The site on this late embryogenesis abundant protein from Truepera is a largely hydrophobic helical surface, interrupted by glycines and dotted with charged groups. A binder has to cover the nonpolar side chains while also accommodating the polar ones among them.

Target sequence, which may be one domain of the protein: MANDYNRYNKDKDRNQKKEELKDAAKDTAQDLKNKANEVQQEVKERAEDVREKVAERTSEAREQVQARVDDAKREAGARAEQGFEQNKGQVVSQISSVAHAFRRAGEQLREENQGELAGYAERIADQVERVSSYIEGKGLRGIASDLESLARQRPGLFVGGALVVGLVTARFLRSSSSSRS

Starting design, a 92-residue minibinder: SRRERIKRELDRQMDELGDMALELAELLREGDKKGIKRTAKEIISKAAEIFATVAQVPEDEEPPEDFEIVLYAALMLIIAINLVRQVEAEDD

Computed backbone of the complex, before any changes:
Amino acid sequence: MANDYNRYNKDKDRNQKKEELKDAAKDTAQDLKNKANEVQQEVKERAEDVREKVAERTSEAREQVQARVDDAKREAGARAEQGFEQNKGQVVSQISSVAHAFRRAGEQLREENQGELAGYAERIADQVERVSSYIEGKGLRGIASDLESLARQRPGLFVGGALVVGLVTARFLRSSSSSRS
Amino acid sequence: SRRERIKRELDRQMDELGDMALELAELLREGDKKGIKRTAKEIISKAAEIFATVAQVPEDEEPPEDFEIVLYAALMLIIAINLVRQVEAEDD
Repeated sequence: MANDYNRYNKDKDRNQKKEELKDAAKDTAQDLKNKANEVQQEVKERAEDVREKVAERTSEAREQVQARVDDAKREAGARAEQGFEQNKGQVVSQISSVAHAFRRAGEQLREENQGELAGYAERIADQVERVSSYIEGKGLRGIASDLESLARQRPGLFVGGALVVGLVTARFLRSSSSSRS
Repeated sequence: SRRERIKRELDRQMDELGDMALELAELLREGDKKGIKRTAKEIISKAAEIFATVAQVPEDEEPPEDFEIVLYAALMLIIAINLVRQVEAEDD
């Protein structure tokens, strides 16, 4: 009789302990879920902080790249001006040759009774000759200054032209150095 | 008006010339000799078109900005001619 009572209480205690373990497991699972949410929130906040720091460093790098680009543009401009001054006579001569080609075309058109077309060719020759005379009296910096109005109206034209001049000048200086003894 | 039509045509031609200059710069950076020669020839033709458009206006009626246009086009023309010569010499 005492053994049956003690067995009954022991089984009841084991069942209560099982229920307490299930409750503790649920509490542990909830704590782990809460901690996982906390870790996820920390990772999200840290990712946002990293994103802000990357954006700041990207902005700083952009500013440094811009300063280097500005310095490179100044150096390229100085080299282009020097190259232009050394070759100004050849540039003027080449432009005058273009003017002469249009004038000769005009003369031939007149001989072929194409007087209206001849007139156009002669006006083109006059325009190009004025450019030749203008360049003879100016440096590259003066020419760039006189083109400033055009650059403000058509910035793509100025950027494209400046890039071509810089790249061609660099190519010419390398070629000229290697072809001279 | 006549001047307004000429100005619209010059604006179009100069925009096209600017696009060609930007394309030429990229081709020079890449070293694309066939592209350089092709685009340089297009620039030569565009410069001649610009000269012809400006020539439609008598010299005494020509606004000062037309000279700046002719100056730019003439400089690009000379650059383009020399590039064609240089590329053709390199192929020989």

All structures and binding changes here are a computer model's predictions, with nothing measured. A script chooses the mutations, and each design is built from the best design so far and compared with it. Mutations are always in the binder, and every residue named with a number above 90 belongs to the target.

The starting binder uses three helices. Helix 1 follows the target from Leu150 to Leu167, helix 2 sets Phe51 against Phe102, Ile124 and Val128, and helix 3 brings Phe67, Leu71 and Tyr72 to the surface around Val131 and Leu147. The binder's Asp11, Glu62 and Glu90 form salt bridges with Arg154, Arg130 and Arg171, respectively.

Design 1 combines E68D, N82Y and E90S and is a far poorer predicted binder. In the starting design, these helix 3 residues lie against the target's Leu147, hydrogen-bond to Gln94 and pair with Arg171, respectively. Serine gives up the charge and tyrosine is much bulkier than asparagine, but the model cannot place this binder reliably, so the cause stays open.

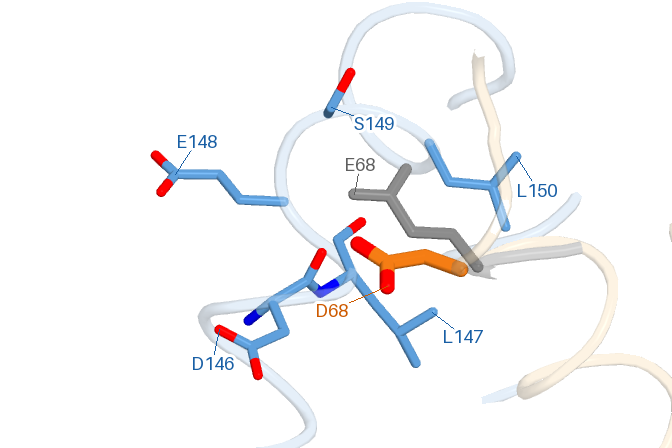
E68D, laid onto the earlier design's pose, near Asp146, Leu147 and Leu150, with the old side chain gray, the new one orange and target residues blue. Only one of the repeated predictions is pictured each time, with dashes for its possible hydrogen bonds; only those that persist from model to model count as bonds in the text.

Design 2, with D11E and E90A, is a poorer predicted binder. Asp11 in helix 1 forms a salt bridge with the target's Arg154, whereas the longer glutamate only grazes it. Ala90 drops the bridge to Arg171 and finds no lasting partner. Either lost ion pair could account for the result.

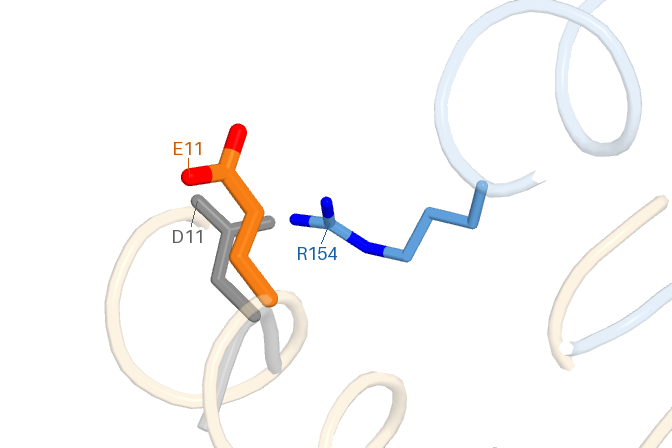
D11E beside the target's Arg154.

In design 3, L71Q and E90S together are predicted to be strongly deleterious. Leu71 in helix 3 nestles among the target's Val131, Tyr134, Ile135 and Leu147, where a polar amide would probably be costly to bury. Ser90 again removes the charge facing Arg171. No dependable complex emerges to show what the new side chains do.

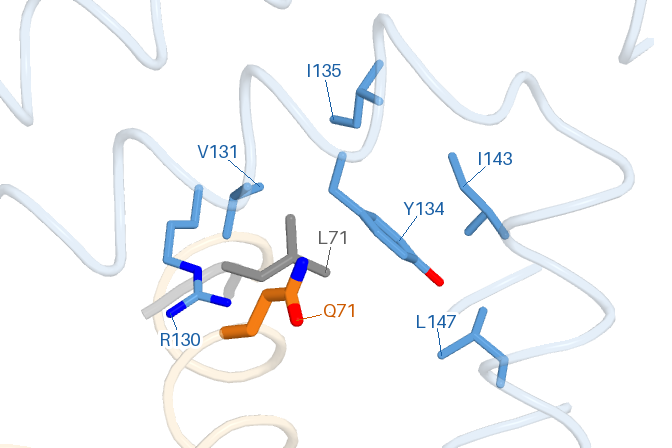
L71Q among the target's Val131, Tyr134, Ile135 and Leu147.

Design 4 makes L22I and L83I, a pair predicted to be neutral. In helix 1, residue 22 shifts from the target's Gly160 to Gly156. In helix 3, Ile83 keeps Val168 and adds Phe172. Elsewhere the binder's Gln86 leaves Arg171 and Tyr72 leaves Gly161, so gains and losses may cancel. The starting design stays in place.

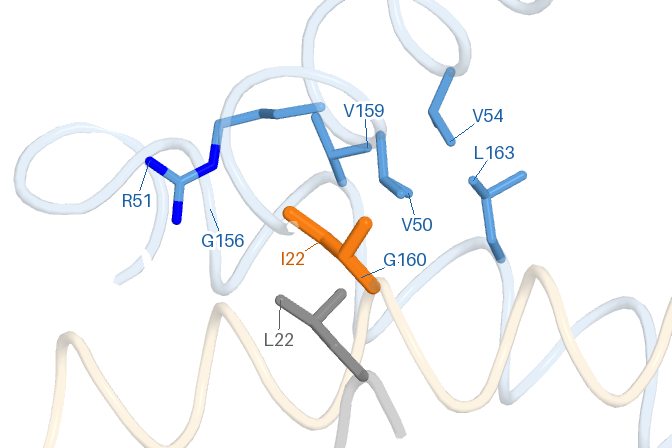
L22I near the target's Gly156, Gly160 and Leu163.

Design 5 introduces E59P, M76P and N82I, and predicted binding falls sharply. Glu59 in a loop only brushes the target's Arg130, as Met76 does Gly161 and Val164. However, proline lacks a backbone NH and could disrupt helix 3 at position 76, while Ile82 cannot reproduce the side-chain hydrogen bond to Gln94. The binder's placement is too uncertain to test either idea.

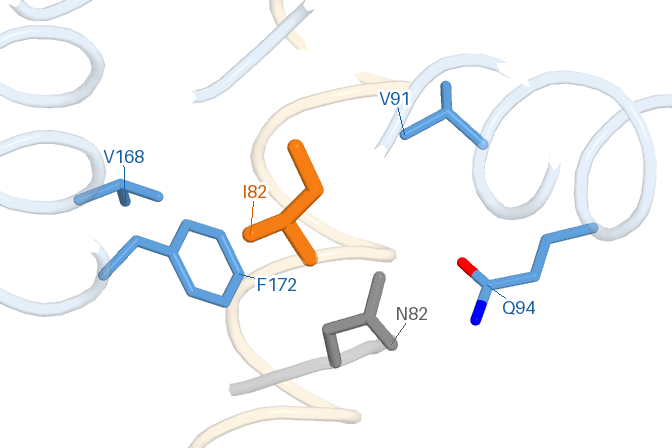
N82I near the target's Val91, Gln94, Val168 and Phe172.

Design 6 carries A21Q and E68I and is a far better predicted binder. Ala21 in helix 1 simply rests on the target's Gly160. Glutamine keeps that contact, reaches Val164 and hydrogen-bonds to the backbone of Leu157, plausibly because the neighboring glycines leave the main chain accessible. Ile68 retains Leu147 and also meets Asp146, replacing an acid that may have been unwelcome near it.

The binder also gains contacts from Leu17 to Leu157 and from Ala52 to Tyr120, while Met14, Leu22 and Val70 each lose one. The two mutations cannot be credited separately, and both carry forward in the new best design so far.

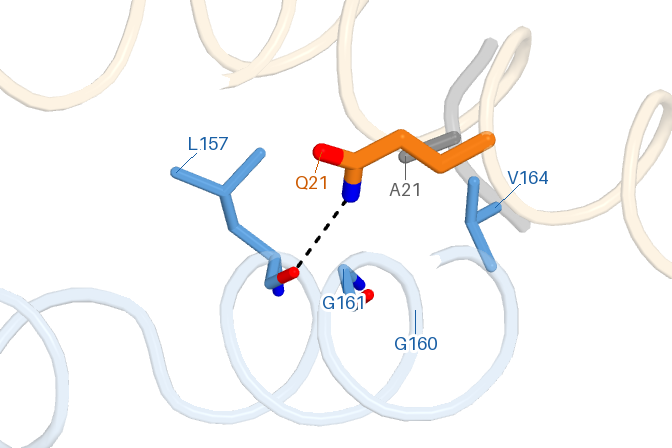
A21Q beside the target's Leu157, Gly160, Gly161 and Val164.

Design 7 adds D11E and L77V, which are predicted to be deleterious. Glu11 again fails to keep the salt bridge to the target's Arg154, suggesting that geometry matters here as well as charge. In helix 3, Leu77 sits against Val98, which the shorter valine scarcely reaches. The binder's Met14, Val54 and Ala55 lose contacts too.

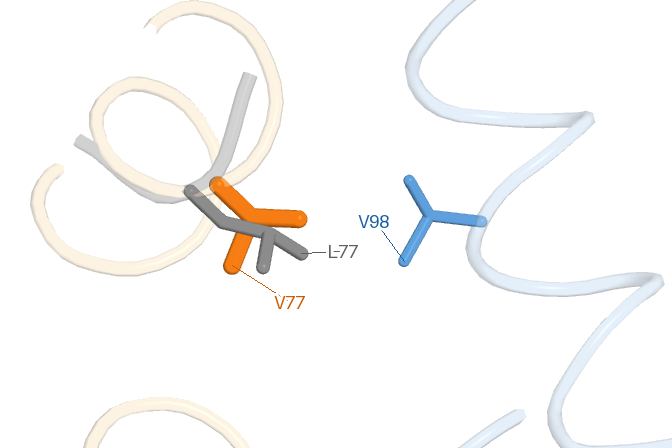
L77V opposite the target's Val98.

Design 8, with I68E, V70I and Y72H in helix 3, is a poorer predicted binder. The restored Glu68 hydrogen-bonds to the target's Ser149, but leaves Leu147 and brings its negative charge close to Asp146. His72 keeps Leu150 and Leu157 yet lacks tyrosine's Leu147 contact and its hydrogen bond to the Leu157 backbone. These losses seem to outweigh the closer fit of Ile70 to Gln127 and Val131.

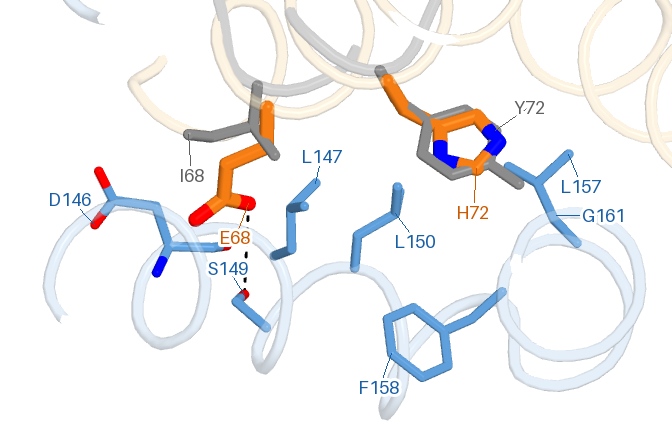
Y72H and I68E near the target's Asp146, Leu147, Ser149, Leu150 and Leu157.

For design 9, the mutations are L17A, A55L and R85E, and the prediction is strongly deleterious. Alanine would shorten the reach of residue 17 toward the target's Leu157. Ala55 in helix 2 lies against Tyr120 and hydrogen-bonds through its backbone to Arg123, a close approach that leucine might obstruct. Arg85 has only a glancing contact with Gln94. With no credible binding arrangement, these remain conjectures.

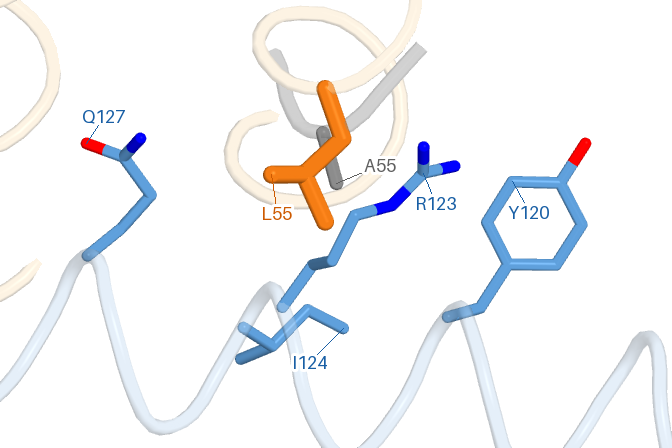
A55L near the target's Tyr120, Arg123, Ile124 and Gln127.

Design 10 brings together M14V, Q21A and L75R and is a much poorer predicted binder, with no settled position on the target. Val14 shortens a side chain that touches Leu150 and Arg154, and Ala21 gives up the hydrogen bond to Leu157. Leu75 lies loosely beside Ile135 and Leu147, an unpromising place for arginine's charge. Since the starting design docks with Ala21, that reversion is unlikely to be the whole explanation.

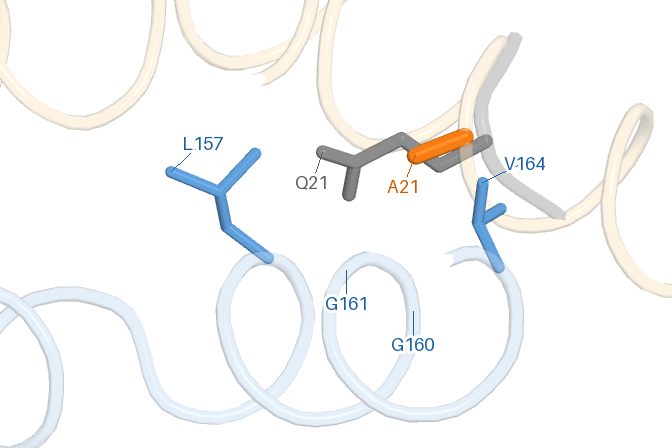
Q21A, laid onto the earlier design's pose, beside the target's Leu157, Gly160, Gly161 and Val164.

In design 11, L17M, I78E and I79T are predicted to be deleterious. Met17 stays on the target's Leu157. In helix 3, Glu78 keeps Gln94 and Ile95 and adds Val91, while Thr79 keeps Val168 and adds Val165. These added partners are nonpolar, so the cost of stripping water from the new polar groups may exceed any gain. Gln21 also moves its hydrogen bond from Leu157 to Gly161.

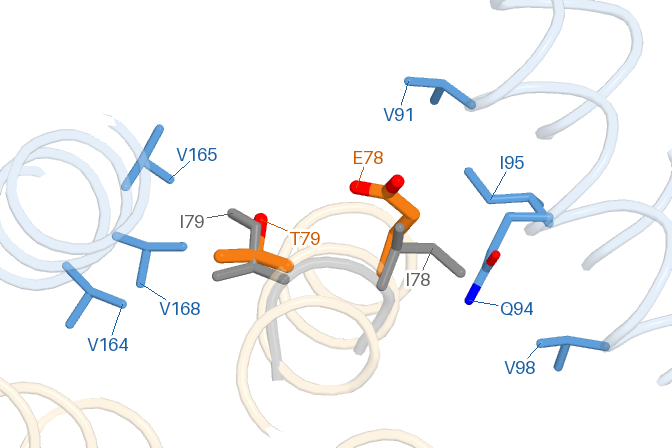
I78E and I79T near the target's Val91, Gln94, Ile95, Val165 and Val168.

Design 12 tries Q56M and E65D, with essentially no change in predicted binding. Met56 in helix 2 skims the target's Tyr120 much as glutamine does. Glu65 has no regular partner, and aspartate only brushes Gln153. Both positions look peripheral, although the binder's Ala52 and Ala55 lose Tyr120 as Val70 regains Gln127. Neither mutation is kept.

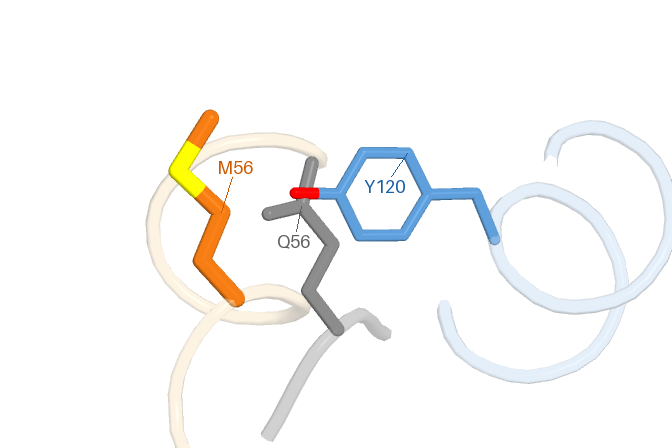
Q56M beside the target's Tyr120.

Design 13 combines G18A, G31D and A48V and is a better predicted binder. In helix 1, the methyl group of Ala18 rests on the target's Leu157, which glycine hardly touches, and alanine also generally favors a helix. In the following loop, Asp31 forms a salt bridge with Arg171 where glycine has no partner. In helix 2, Val48 firms up alanine's faint contact with Phe102. Any of these could contribute, and all three carry forward in the new best design so far.

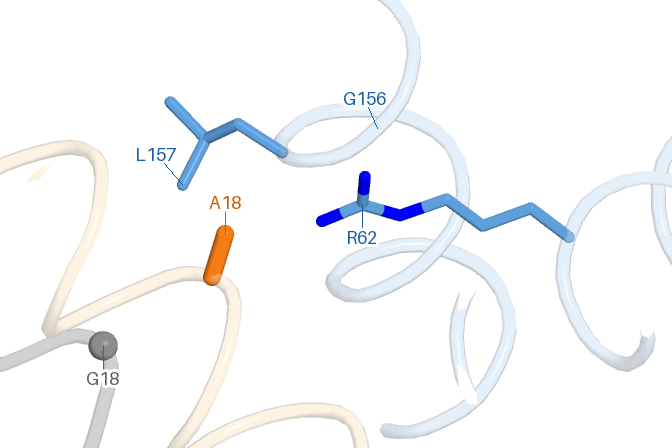
G18A next to the target's Gly156 and Leu157.

Design 14, with A52L and I68L, is predicted to be neutral. Leu52 in helix 2 exchanges alanine's contact and backbone hydrogen bond with the target's Tyr120 for a contact with Ile124. Leu68 holds Asp146 and Leu147 but loses Leu150, as does the binder's Met14. The new hydrophobic contact may offset these losses, and the design is not carried forward.

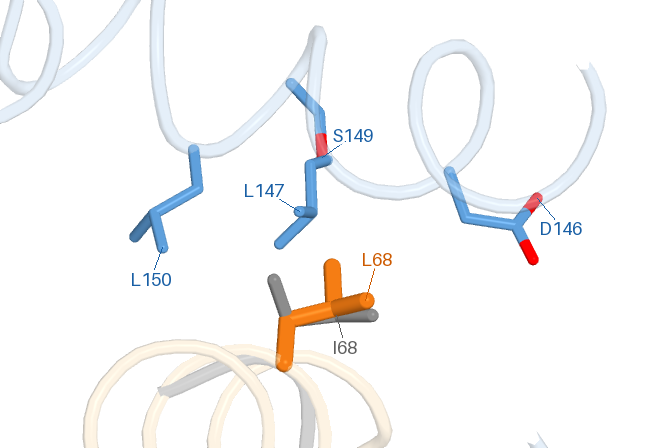
I68L near the target's Asp146, Leu147 and Leu150.

Design 15 makes D11S, M14L and I68F, and predicted binding is about the same. Ser11 replaces the salt bridge to the target's Arg154 with a hydrogen bond, so a short polar group appears sufficient here. Leu14 keeps Arg154 but loses Leu150 and Leu157, and Phe68 keeps Asp146 and Leu147 but loses Leu150. The contacts do not explain why these losses cost so little. Design 13 remains the best design so far.

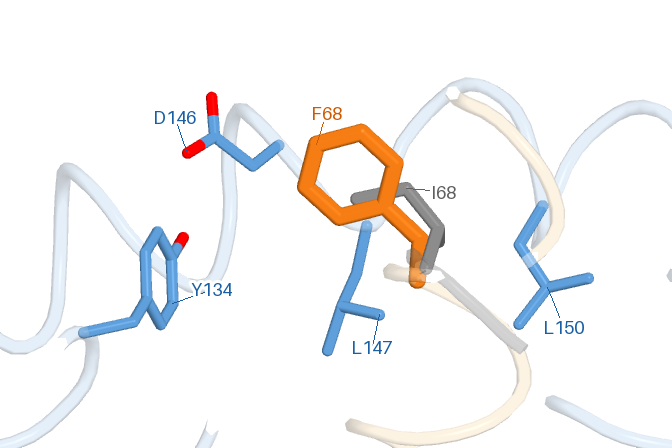
I68F near the target's Tyr134, Asp146, Leu147 and Leu150.

Design 16 places L71P, Y72D and Q86E in helix 3 and is a far poorer predicted binder. Pro71 retains only the target's Val131, losing Tyr134, Ile135 and Leu147. Asp72 still touches Leu157 but loses the hydrogen bond to it, along with Leu147 and Leu150. The binder shifts on the target, and a new salt bridge from Glu86 to Arg171 apparently cannot make up for the disturbed hydrophobic center.

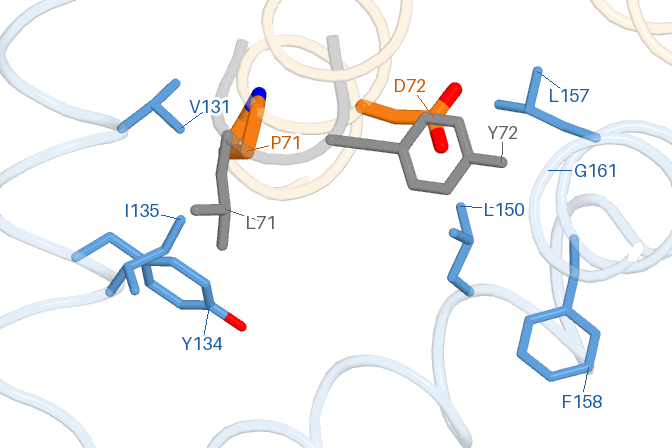
L71P and Y72D near the target's Val131, Tyr134, Ile135, Leu150 and Leu157.

In design 17, A18S, Y72V and L83A are predicted to be deleterious. Ser18 stays against the target's Leu157. Val72 reaches only Leu150, without tyrosine's hydrogen bond or its contacts with Leu147 and Leu157, and Ala83 nearly loses Val168. The smaller helix 3 side chains probably leave nonpolar surface poorly covered.

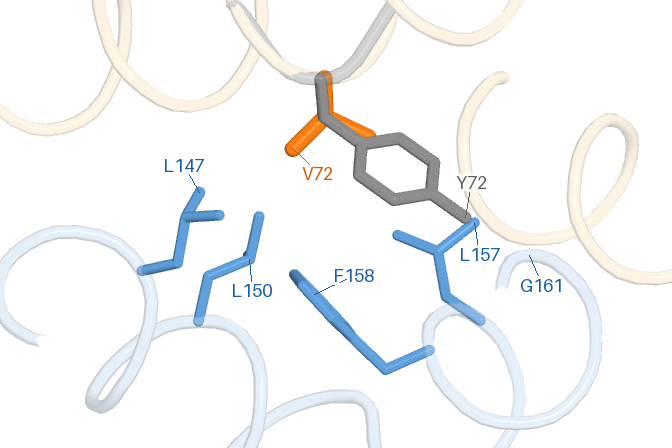
Y72V near the target's Leu147, Leu150 and Leu157.

Design 18 contains I36P, E62F and Y72L and is a far poorer predicted binder. Ile36 is only marginally in touch with the target's Arg171, but proline could distort helix 2. Phe62 removes the loop's salt bridge to Arg130, and Leu72 lacks tyrosine's hydroxyl for bonding to Leu157. The model finds no trustworthy complex, leaving the share of each mutation unknown.

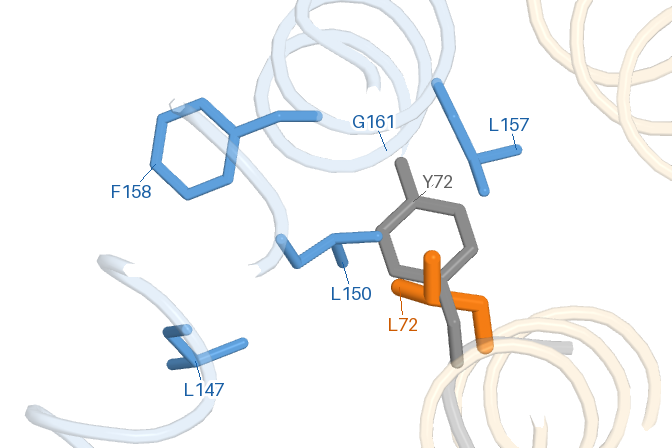
Y72L near the target's Leu147, Leu150 and Leu157.

Design 13 is the best overall, carrying G18A, A21Q, G31D, A48V and E68I. It is a far better predicted binder than the start, and the model is confident about its interface.

Final sequence: SRRERIKRELDRQMDELADMQLELAELLREDDKKGIKRTAKEIISKAVEIFATVAQVPEDEEPPEDFIIVLYAALMLIIAINLVRQVEAEDD

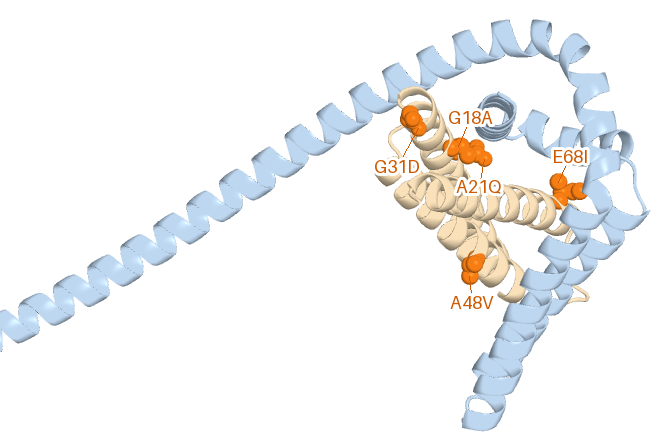
The final complex, with the target pale blue, the binder pale orange and side chains that differ from the start shown as orange spheres.

The predictions favor a hydrophobic center on helix 3, with Leu71 among the target's Val131, Tyr134, Ile135 and Leu147, and Tyr72 covering the leucines while hydrogen-bonding to the Leu157 backbone. Every design replacing either is a poorer predicted binder, though always with other mutations present. Beside the target's Asp146, position 68 suits a hydrophobe such as isoleucine, leucine or phenylalanine. Positions 77, 78, 79 and 83 appear to need sizable nonpolar side chains for Val98, Ile95 and Val168.

On helix 1, the favored arrangement has alanine at 18 against Leu157 and glutamine at 21 reaching the target's backbone. On helix 2, Val48 joins Phe51 at Phe102, with a small Ala55 near Tyr120. Around the edges, Asp31 and Glu90 pair with Arg171 and Glu62 with Arg130, while Arg154 is served by aspartate or serine at 11. The predictions argue against glutamate at 11, an acid facing Asp146, prolines within the helices, and polar or shortened side chains on the nonpolar face of helix 3.